Antibody Fv against a DUF4248 domain-containing protein: how single and paired changes affect predicted binding

The target is a DUF4248 domain-containing protein from Bacteroidota, and the sequence used here may be one domain of it. The binder is an antibody Fv, made of a VH and a VL. All structures and binding effects on this page are computed, not measured, and would need experiments to confirm them.

Target sequence: MNTQNLTVKRPITIRPASIKELADMYEMDRKTMARWLKPHVERIGERIGWYYNVRQMEIIFEVLGFPPCMDNP

Starting binder, VH then VL: VH: DVQLVESGGGLVQPGGSRKLSCAASGFTFSSHSMHWVRQAPEMGLEWVAYISKGGRMKYYGDTVKGRFTISRDNPKNTLFLQMTSLRSEDTAMYYCARDDDSDDDDLYPMDYWGQGTSVTVSS VL: NIMLTQSPSSLAVSAGERVTMSCKSTQSLLFEEDNKNLLAWYQQKPGQSPKLLIYWASTRDSGVPDRFTGSGSGTDFTLTINSVQPEDLAVYYCHQHLFLSTFGGGTKLEIK

Predicted complex (target, then binder):
Amino acid sequence: MNTQNLTVKRPITIRPASIKELADMYEMDRKTMARWLKPHVERIGERIGWYYNVRQMEIIFEVLGFPPCMDNP
Amino acid sequence: DVQLVESGGGLVQPGGSRKLSCAASGFTFSSHSMHWVRQAPEMGLEWVAYISKGGRMKYYGDTVKGRFTISRDNPKNTLFLQMTSLRSEDTAMYYCARDDDSDDDDLYPMDYWGQGTSVTVSS
Amino acid sequence: NIMLTQSPSSLAVSAGERVTMSCKSTQSLLFEEDNKNLLAWYQQKPGQSPKLLIYWASTRDSGVPDRFTGSGSGTDFTLTINSVQPEDLAVYYCHQHLFLSTFGGGTKLEIK
């Protein structure tokens, strides 16, 4: 394998996040983030307490695209 | 007073490029998401692009996706729209518009619009 | 994707008459956390940029005359002008800001 042609990608580590943490990742306030998630709530599901679990975060990234901190920075 | 001033329009050939600017004053520019909205002659309003307050989240309408790039320079209070591969159907008045302030509990729509800058794509 | 359909596309009335126009959304615009419908109405007079008229379906922006009344909820919304004035000649657009931004096709109001 030619190592000069291989781009080593870090594993994407998806962690549970609060809506505030998620909003910060997308450069939005909490209400804007909640508003943008609302059309997708059937797929995402409701928050458990104040945060989304890993599965929910995966779906959020699928429907909204990856935030800048995860989009191969 | 809140003020938004678009510039950079004019006549351009099909397939050409043009970069629009929007100068903002009278508010904390970096605290607001921004939009571009356009209006072809005798037609309705069409949303073109959105940019987050930090400038890293960008979304586009289907008709311009892949051809237009929205950007911002927060220290200079300036919003941009880079247009490429221009077509006759891109002929329109282009407005910049301010979105809601993220620090507020209220969810206001686009509340201030500029006067617009005209782009004409003609052979 | 949230789409907005306005009707009628145009109408002409005499000054002093009452007019209504409709905006329908393909999905509910009610943001339940705040109990607000994220639907706005914009007025665009000839040669001018759009101006915010109504927000949250029924709240008038500052300086908007009380003859303008917004109503409706969920997917069905109405703008009413109770006694049309000559200066109300404009195109009226509904707009959703629940997710991204969508405008209706507009309703053109003419004064006979």

Residues are numbered sequentially along each chain as shown, not by an antibody scheme. The target site combines helical residues (Tyr26, Lys31, Thr32, Ala34, Arg35, Trp36, Lys38, Leu64 and Pro68) with loop residues (Glu27, Asp29, Pro39, His40 and Pro67). It is chemically mixed: basic side chains dominate one part, two acids sit at Glu27 and Asp29, and Trp36, Leu64 and the prolines offer greasy surface. The starting binder has no reliably predicted placement on this site, so its contacts cannot be read at the outset. Each mutant below is compared with the parent sequence, meaning the best design so far.

There is reason to expect that VL Phe99→Met, in CDR-L3, makes binding to the target weaker. The parent sequence stays as it is. Neither version is placed with confidence, so no contact can be blamed. Methionine is greasy too but lacks an aromatic ring, and losing that flat surface may be the cost.

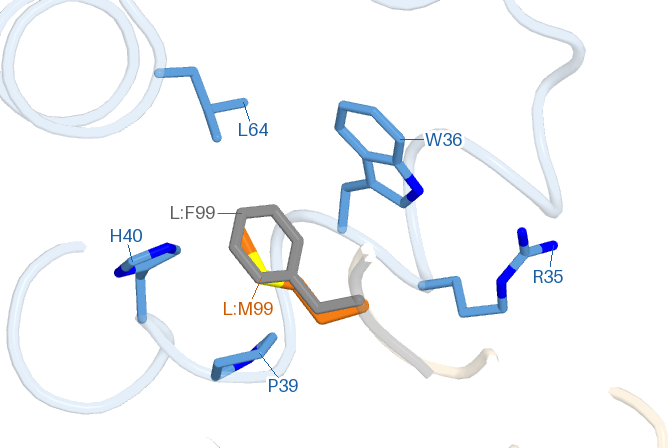
Close-up of VL Phe99→Met with target residues Arg35, Trp36, Pro39, His40 and Leu64; the old side chain is gray, the new one orange and the target's residues blue. Dashes in these pictures mark polar contacts in a single prediction; the text goes by what most predictions agree on, which may be fewer bonds.

Here's my read on VL Asp34→Glu, in CDR-L1: probably no real difference in affinity. The change is not kept. The model gives no dependable contacts before or after. Both side chains carry a negative charge and differ by one carbon in length, which plausibly explains the predicted tie.

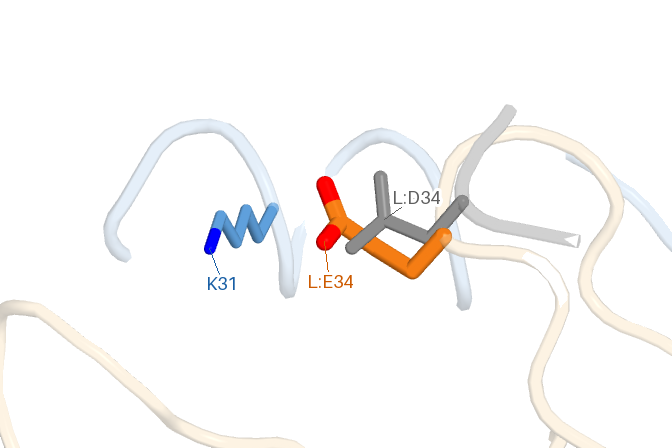
Close-up of VL Asp34→Glu with target residue Lys31.

Introduced into this binder, VH Lys53→Thr/Tyr59→Phe is a predicted setback for binding. Both changes are in CDR-H2, and neither is carried forward. The interface remains unresolved in both versions. The pair removes a positive charge at 53 and a hydroxyl at 59; either loss could matter, and the mutant cannot separate them.

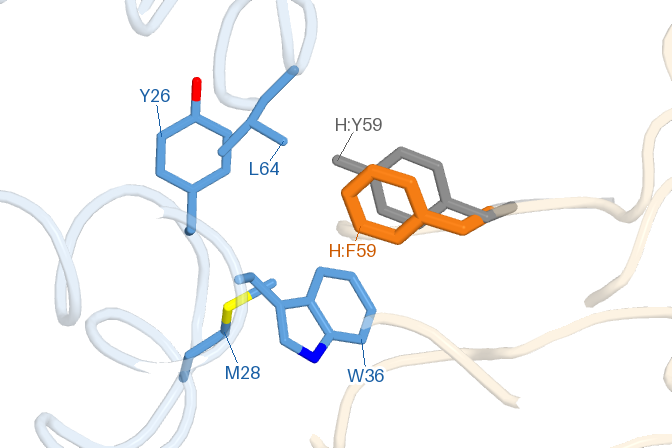
Close-up of VH Tyr59→Phe with target residues Tyr26, Met28, Trp36 and Leu64.

There is reason to expect that VH Tyr50→Met, also in CDR-H2, makes binding to the target weaker. The parent sequence is retained. No trustworthy contacts are available on either side of the change. It swaps an aromatic ring with a hydroxyl for a flexible, greasy chain, so the loss of ring, hydroxyl or both may be responsible.

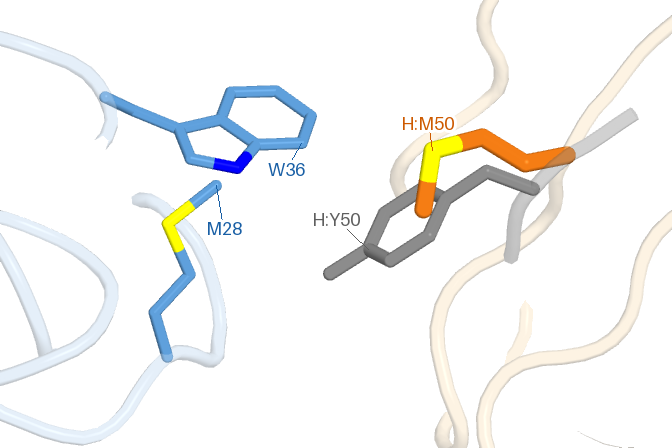
Close-up of VH Tyr50→Met with target residues Met28 and Trp36.

Here's my read on VH Asp105→Ile/VL Leu98→Lys, which alters CDR-H3 and CDR-L3 together: probably a loss in affinity. Neither change is kept. The predicted placement is too uncertain to show what either residue does. One plausible reason is charge: the mutant gives up an acid and gains a base, against a site already rich in lysine and arginine. The two effects remain entangled.

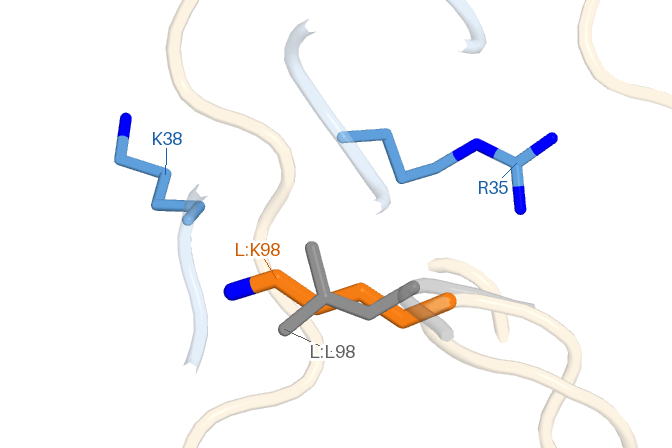
Close-up of VL Leu98→Lys with target residues Arg35 and Lys38.

Introduced into this binder, VH Ser102→Asp/Leu107→Met is a neutral change for predicted binding. Both positions are in CDR-H3, and the parent sequence carries on without them. Its own contacts are unresolved, but the mutant shows some: Asp102 lies at the edge of the target's Glu27, Met28, Asp29 and Thr32, and Met107 makes slight contact with Arg35. A new acid beside two target acids is unlikely to help much, which may be why these contacts bring no predicted gain.

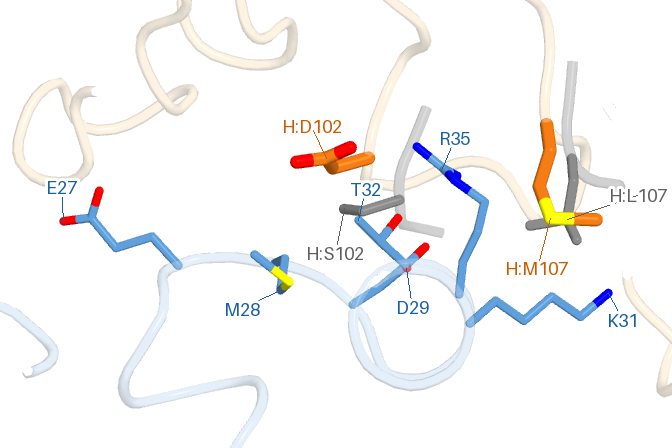
Close-up of VH Ser102→Asp/Leu107→Met with target residues Glu27, Met28, Asp29, Lys31, Thr32 and Arg35.

There is reason to expect that VH Ser52→Pro/Asp101→Glu, one change in CDR-H2 and one in CDR-H3, makes binding to the target weaker. Both are dropped. No dependable contacts appear before or after. Asp101→Glu preserves charge, whereas proline removes a hydroxyl and stiffens the loop; that makes proline the likelier problem, though the pair does not prove it.

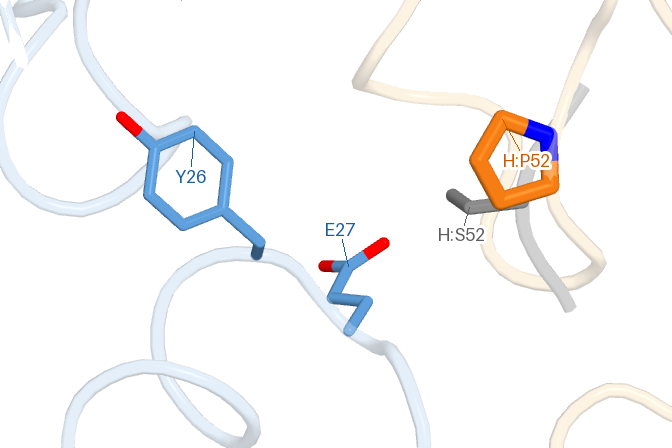
Close-up of VH Ser52→Pro with target residues Tyr26 and Glu27.

Here's my read on VH Tyr59→Asp/VL Leu30→Phe, in CDR-H2 and CDR-L1: probably a loss in affinity. The parent sequence is unchanged. The model still cannot place the binder firmly. At 59 a large aromatic gives way to a small, charged side chain, a drastic switch that may outweigh anything the added ring at VL 30 offers.

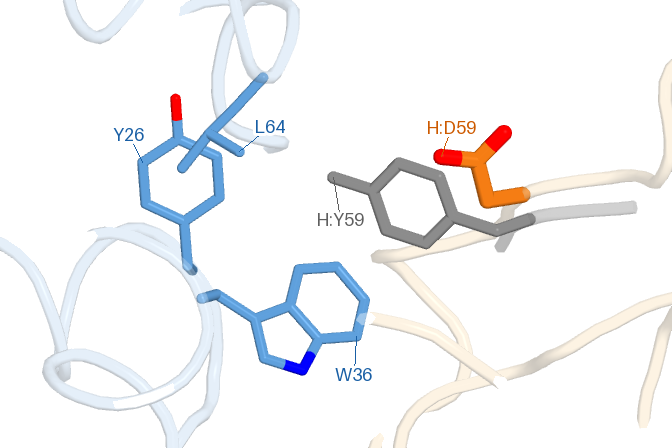
Close-up of VH Tyr59→Asp with target residues Tyr26, Trp36 and Leu64.

Introduced into this binder, VH Tyr59→Asn/VL Phe31→Glu is a predicted setback for binding. The changes are in CDR-H2 and CDR-L1, and neither goes forward. Again the contacts are unresolved in both versions. Two aromatic rings are lost at once, which is a reasonable explanation, but their shares cannot be told apart.

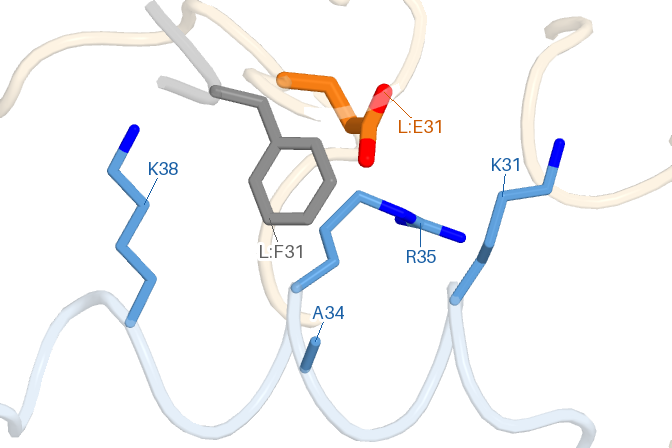
Close-up of VL Phe31→Glu with target residues Lys31, Ala34, Arg35 and Lys38.

There is reason to expect that VH Arg56→Leu/VL Phe99→Asp, in CDR-H2 and CDR-L3, makes binding to the target weaker. The parent sequence keeps both original residues. There is no settled interface to compare. The mutant loses a positive charge on VH and an aromatic ring on VL, and either may contribute. At VL 99, aspartate now joins methionine among the replacements that are not favored.

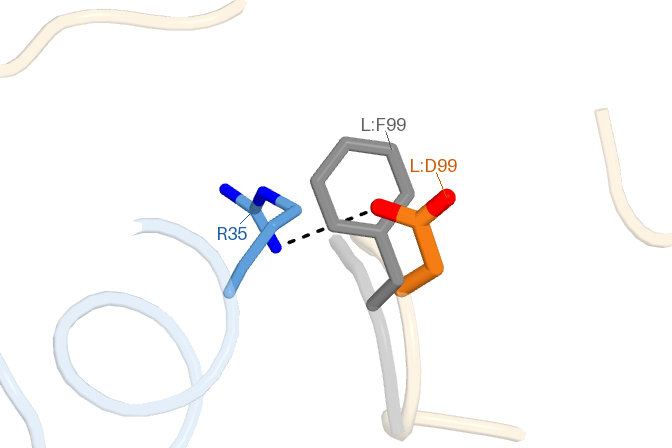
Close-up of VL Phe99→Asp with target residue Arg35, the old binder laid onto the new pose.

Here's my read on VH Gly54→Lys, in CDR-H2: probably no real difference in affinity. The glycine stays. Lysine adds length and a positive charge, but neither version has a reliable placement, so the contacts do not show why this large change in chemistry leaves the prediction level.

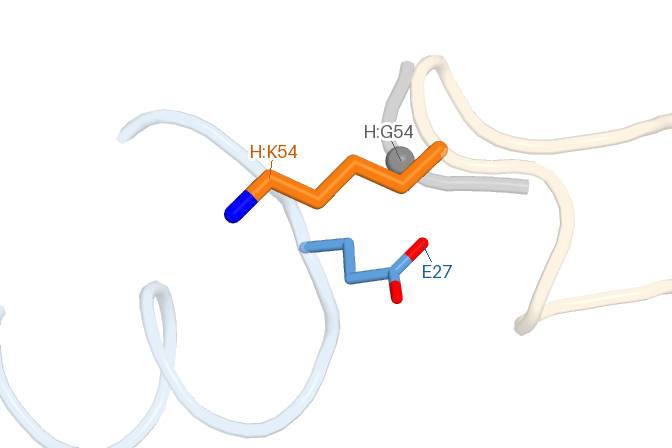
Close-up of VH Gly54→Lys with target residue Glu27.

Introduced into this binder, VH Asp104→Lys/Asp106→Ser is a predicted improvement for binding. Both changes, in CDR-H3, are carried forward into a new parent sequence. The old contacts are unknown, but the new ones can be read. Lys104 comes only lightly near the target's Asp29. Ser106 hydrogen-bonds to Asp29 and, through its side chain, to the backbone of Thr32, while its own backbone hydrogen-bonds to Arg35. This loop is crowded with aspartates, so removing two negative charges near Asp29 probably eases repulsion. How much each change contributes is not known.

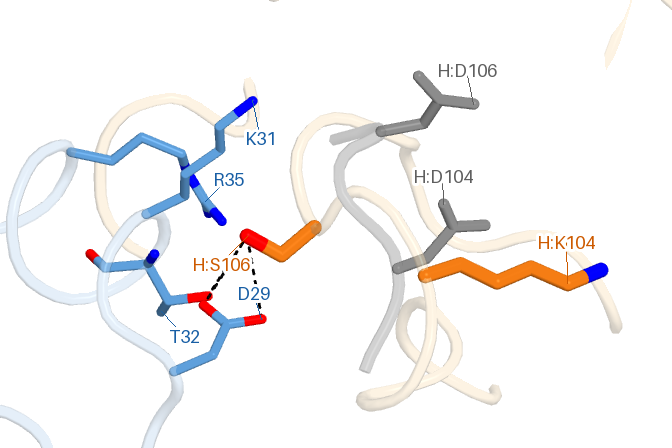
Close-up of VH Asp106→Ser/Asp104→Lys with target residues Asp29, Lys31, Thr32 and Arg35, the old binder laid onto the new pose.

There is reason to expect that VH Ser52→Asn, in CDR-H2, makes binding to the target much stronger. This single change joins the parent sequence. The contacts do not explain the size of the predicted gain. Ser52 hydrogen-bonds to the target's Glu27, while Asn52 only grazes Tyr26 and Glu27. Elsewhere, VH Arg56 loses a backbone hydrogen bond to Glu27, and VH Asp105 ends up close to Asp29, where like charges should repel. The benefit must lie in something this list of contacts does not capture.

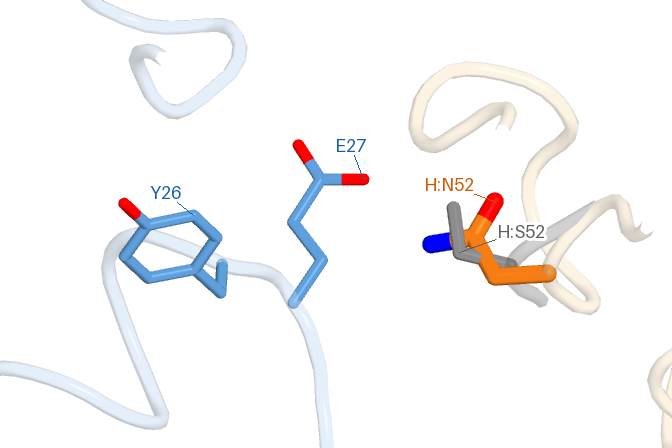
Close-up of VH Ser52→Asn with target residues Tyr26 and Glu27.

Here's my read on VH Tyr59→Asn/Asp105→Thr, in CDR-H2 and CDR-H3: probably a large loss in affinity. The parent sequence stands. In it, Tyr59 stacks against the target's Trp36, and its side chain hydrogen-bonds to the backbone of Leu64. Asp105 sits uncomfortably near Asp29 but also lies against Lys31 and hydrogen-bonds to Thr32. In the mutant the predicted placement falls apart. Asparagine is polar but has no ring to cover Trp36, a likely part of the cost; the share due to Thr105 is unclear.

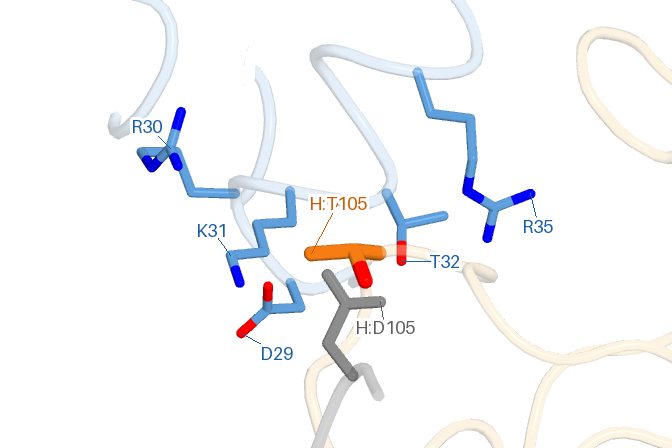
Close-up of VH Asp105→Thr with target residues Asp29, Arg30, Lys31, Thr32 and Arg35, the mutant laid onto the earlier design's pose.

Introduced into this binder, VH Arg56→Asn/VL Ser28→Trp is a large predicted setback for binding. The changes, in CDR-H2 and CDR-L1, are left out. In the parent sequence, Arg56 forms a salt bridge with the target's Glu27 and covers Pro68, while VL Ser28 makes only marginal contact with Lys38. The mutant has no convincing placement. Asparagine has no charge with which to keep the salt bridge, a probable reason for the drop, though the bulky tryptophan may also do harm.

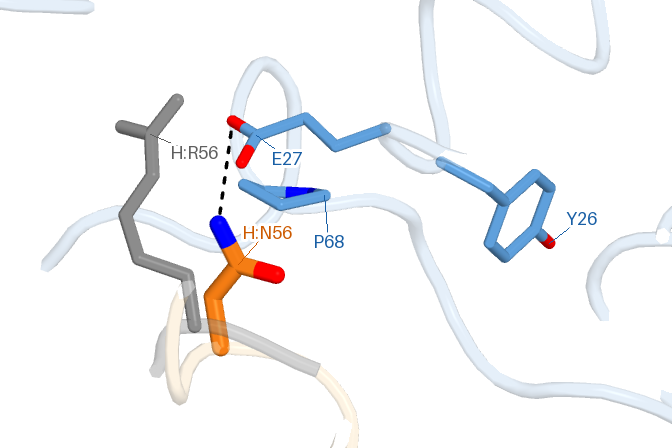
Close-up of VH Arg56→Asn with target residues Tyr26, Glu27 and Pro68.

There is reason to expect that VL Leu38→Phe/Leu98→Phe, in CDR-L1 and CDR-L3, makes binding to the target stronger. Both changes enter the parent sequence. Residue 38 rests on the target's Arg35 before and after. Residue 98 keeps its backbone hydrogen bond to Arg35 and its packing on Arg35 and Lys38, and as phenylalanine it also reaches Pro39. The wider aromatic surface is a plausible source of the gain, without showing which ring matters more. Other contacts shift as well: VH Asn52 now hydrogen-bonds to Glu27 and VL Phe31 covers Lys38, while VH Tyr50 no longer packs on Trp36.

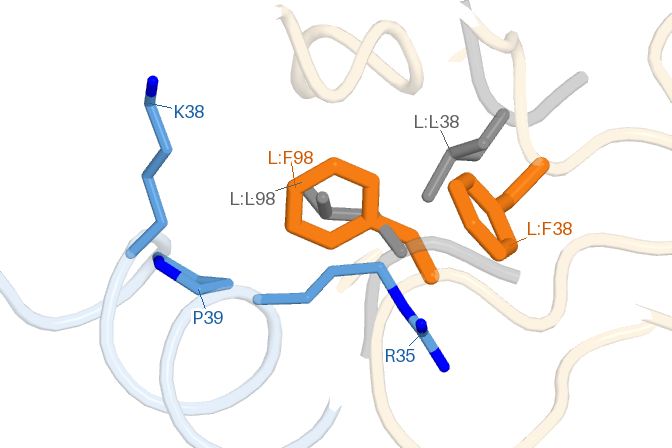
Close-up of VL Leu98→Phe/Leu38→Phe with target residues Arg35, Lys38 and Pro39.

The best design overall is therefore this last parent sequence, which carries VH Ser52→Asn, Asp104→Lys and Asp106→Ser with VL Leu38→Phe and Leu98→Phe. It is predicted to bind far better than the starting binder, and its modelled interface is confident.

Final binder, VH then VL: VH: DVQLVESGGGLVQPGGSRKLSCAASGFTFSSHSMHWVRQAPEMGLEWVAYINKGGRMKYYGDTVKGRFTISRDNPKNTLFLQMTSLRSEDTAMYYCARDDDSDKDSLYPMDYWGQGTSVTVSS VL: NIMLTQSPSSLAVSAGERVTMSCKSTQSLLFEEDNKNFLAWYQQKPGQSPKLLIYWASTRDSGVPDRFTGSGSGTDFTLTINSVQPEDLAVYYCHQHFFLSTFGGGTKLEIK

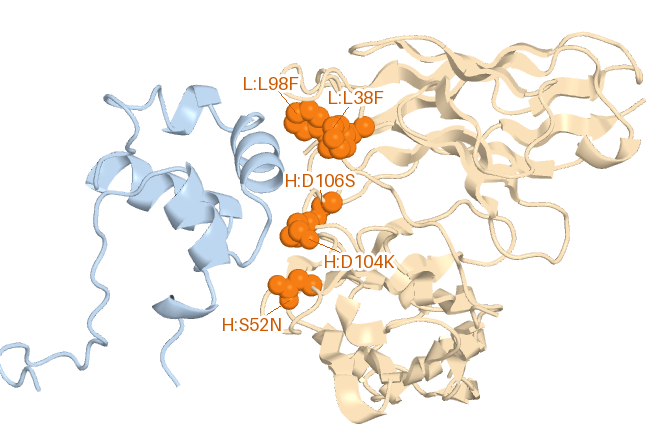
The whole final complex, with the target in pale blue, the binder in pale orange and the side chains that differ from the start as orange spheres.

What does this target want from a binder? On the VH side, the predictions favor a positive charge at 56, where arginine pairs with the target's Glu27 and covers Pro68; leucine and asparagine both fare worse, each alongside another change. They favor tyrosine at 59, which offers a ring to Trp36 and a side-chain hydrogen bond to the backbone of Leu64. Phenylalanine, aspartate and asparagine all do worse there, though never tested alone. Asparagine is favored at 52, the clearest single gain, and tyrosine over methionine at 50. Met57, which packs on Tyr26 and Pro68, is untested.

On the VL side, the predictions favor aromatic side chains around the target's Arg35, Trp36, Lys38 and Pro39. Phe99 covers Trp36, Pro39, His40 and Leu64, and even methionine is a poorer substitute. Phe31, Phe38 and Phe98 extend this surface, although the evidence for each comes from paired changes. Leu100, also on Trp36, is untested. An acid suits position 34, where Asp34 forms a salt bridge with Lys31 and glutamate is predicted to do about as well.

The predictions advise against small polar or acidic replacements for the aromatics that cover this site, and against lysine at VL 98, with the caution that it was tried only alongside another change. In CDR-H3, fewer acids near Asp29 appear helpful at 104 and 106 taken together. That is no rule for the whole loop: Asp105 still sits near Asp29, yet neither mutant that replaces it, with isoleucine or threonine and always with a second change, is predicted to bind better.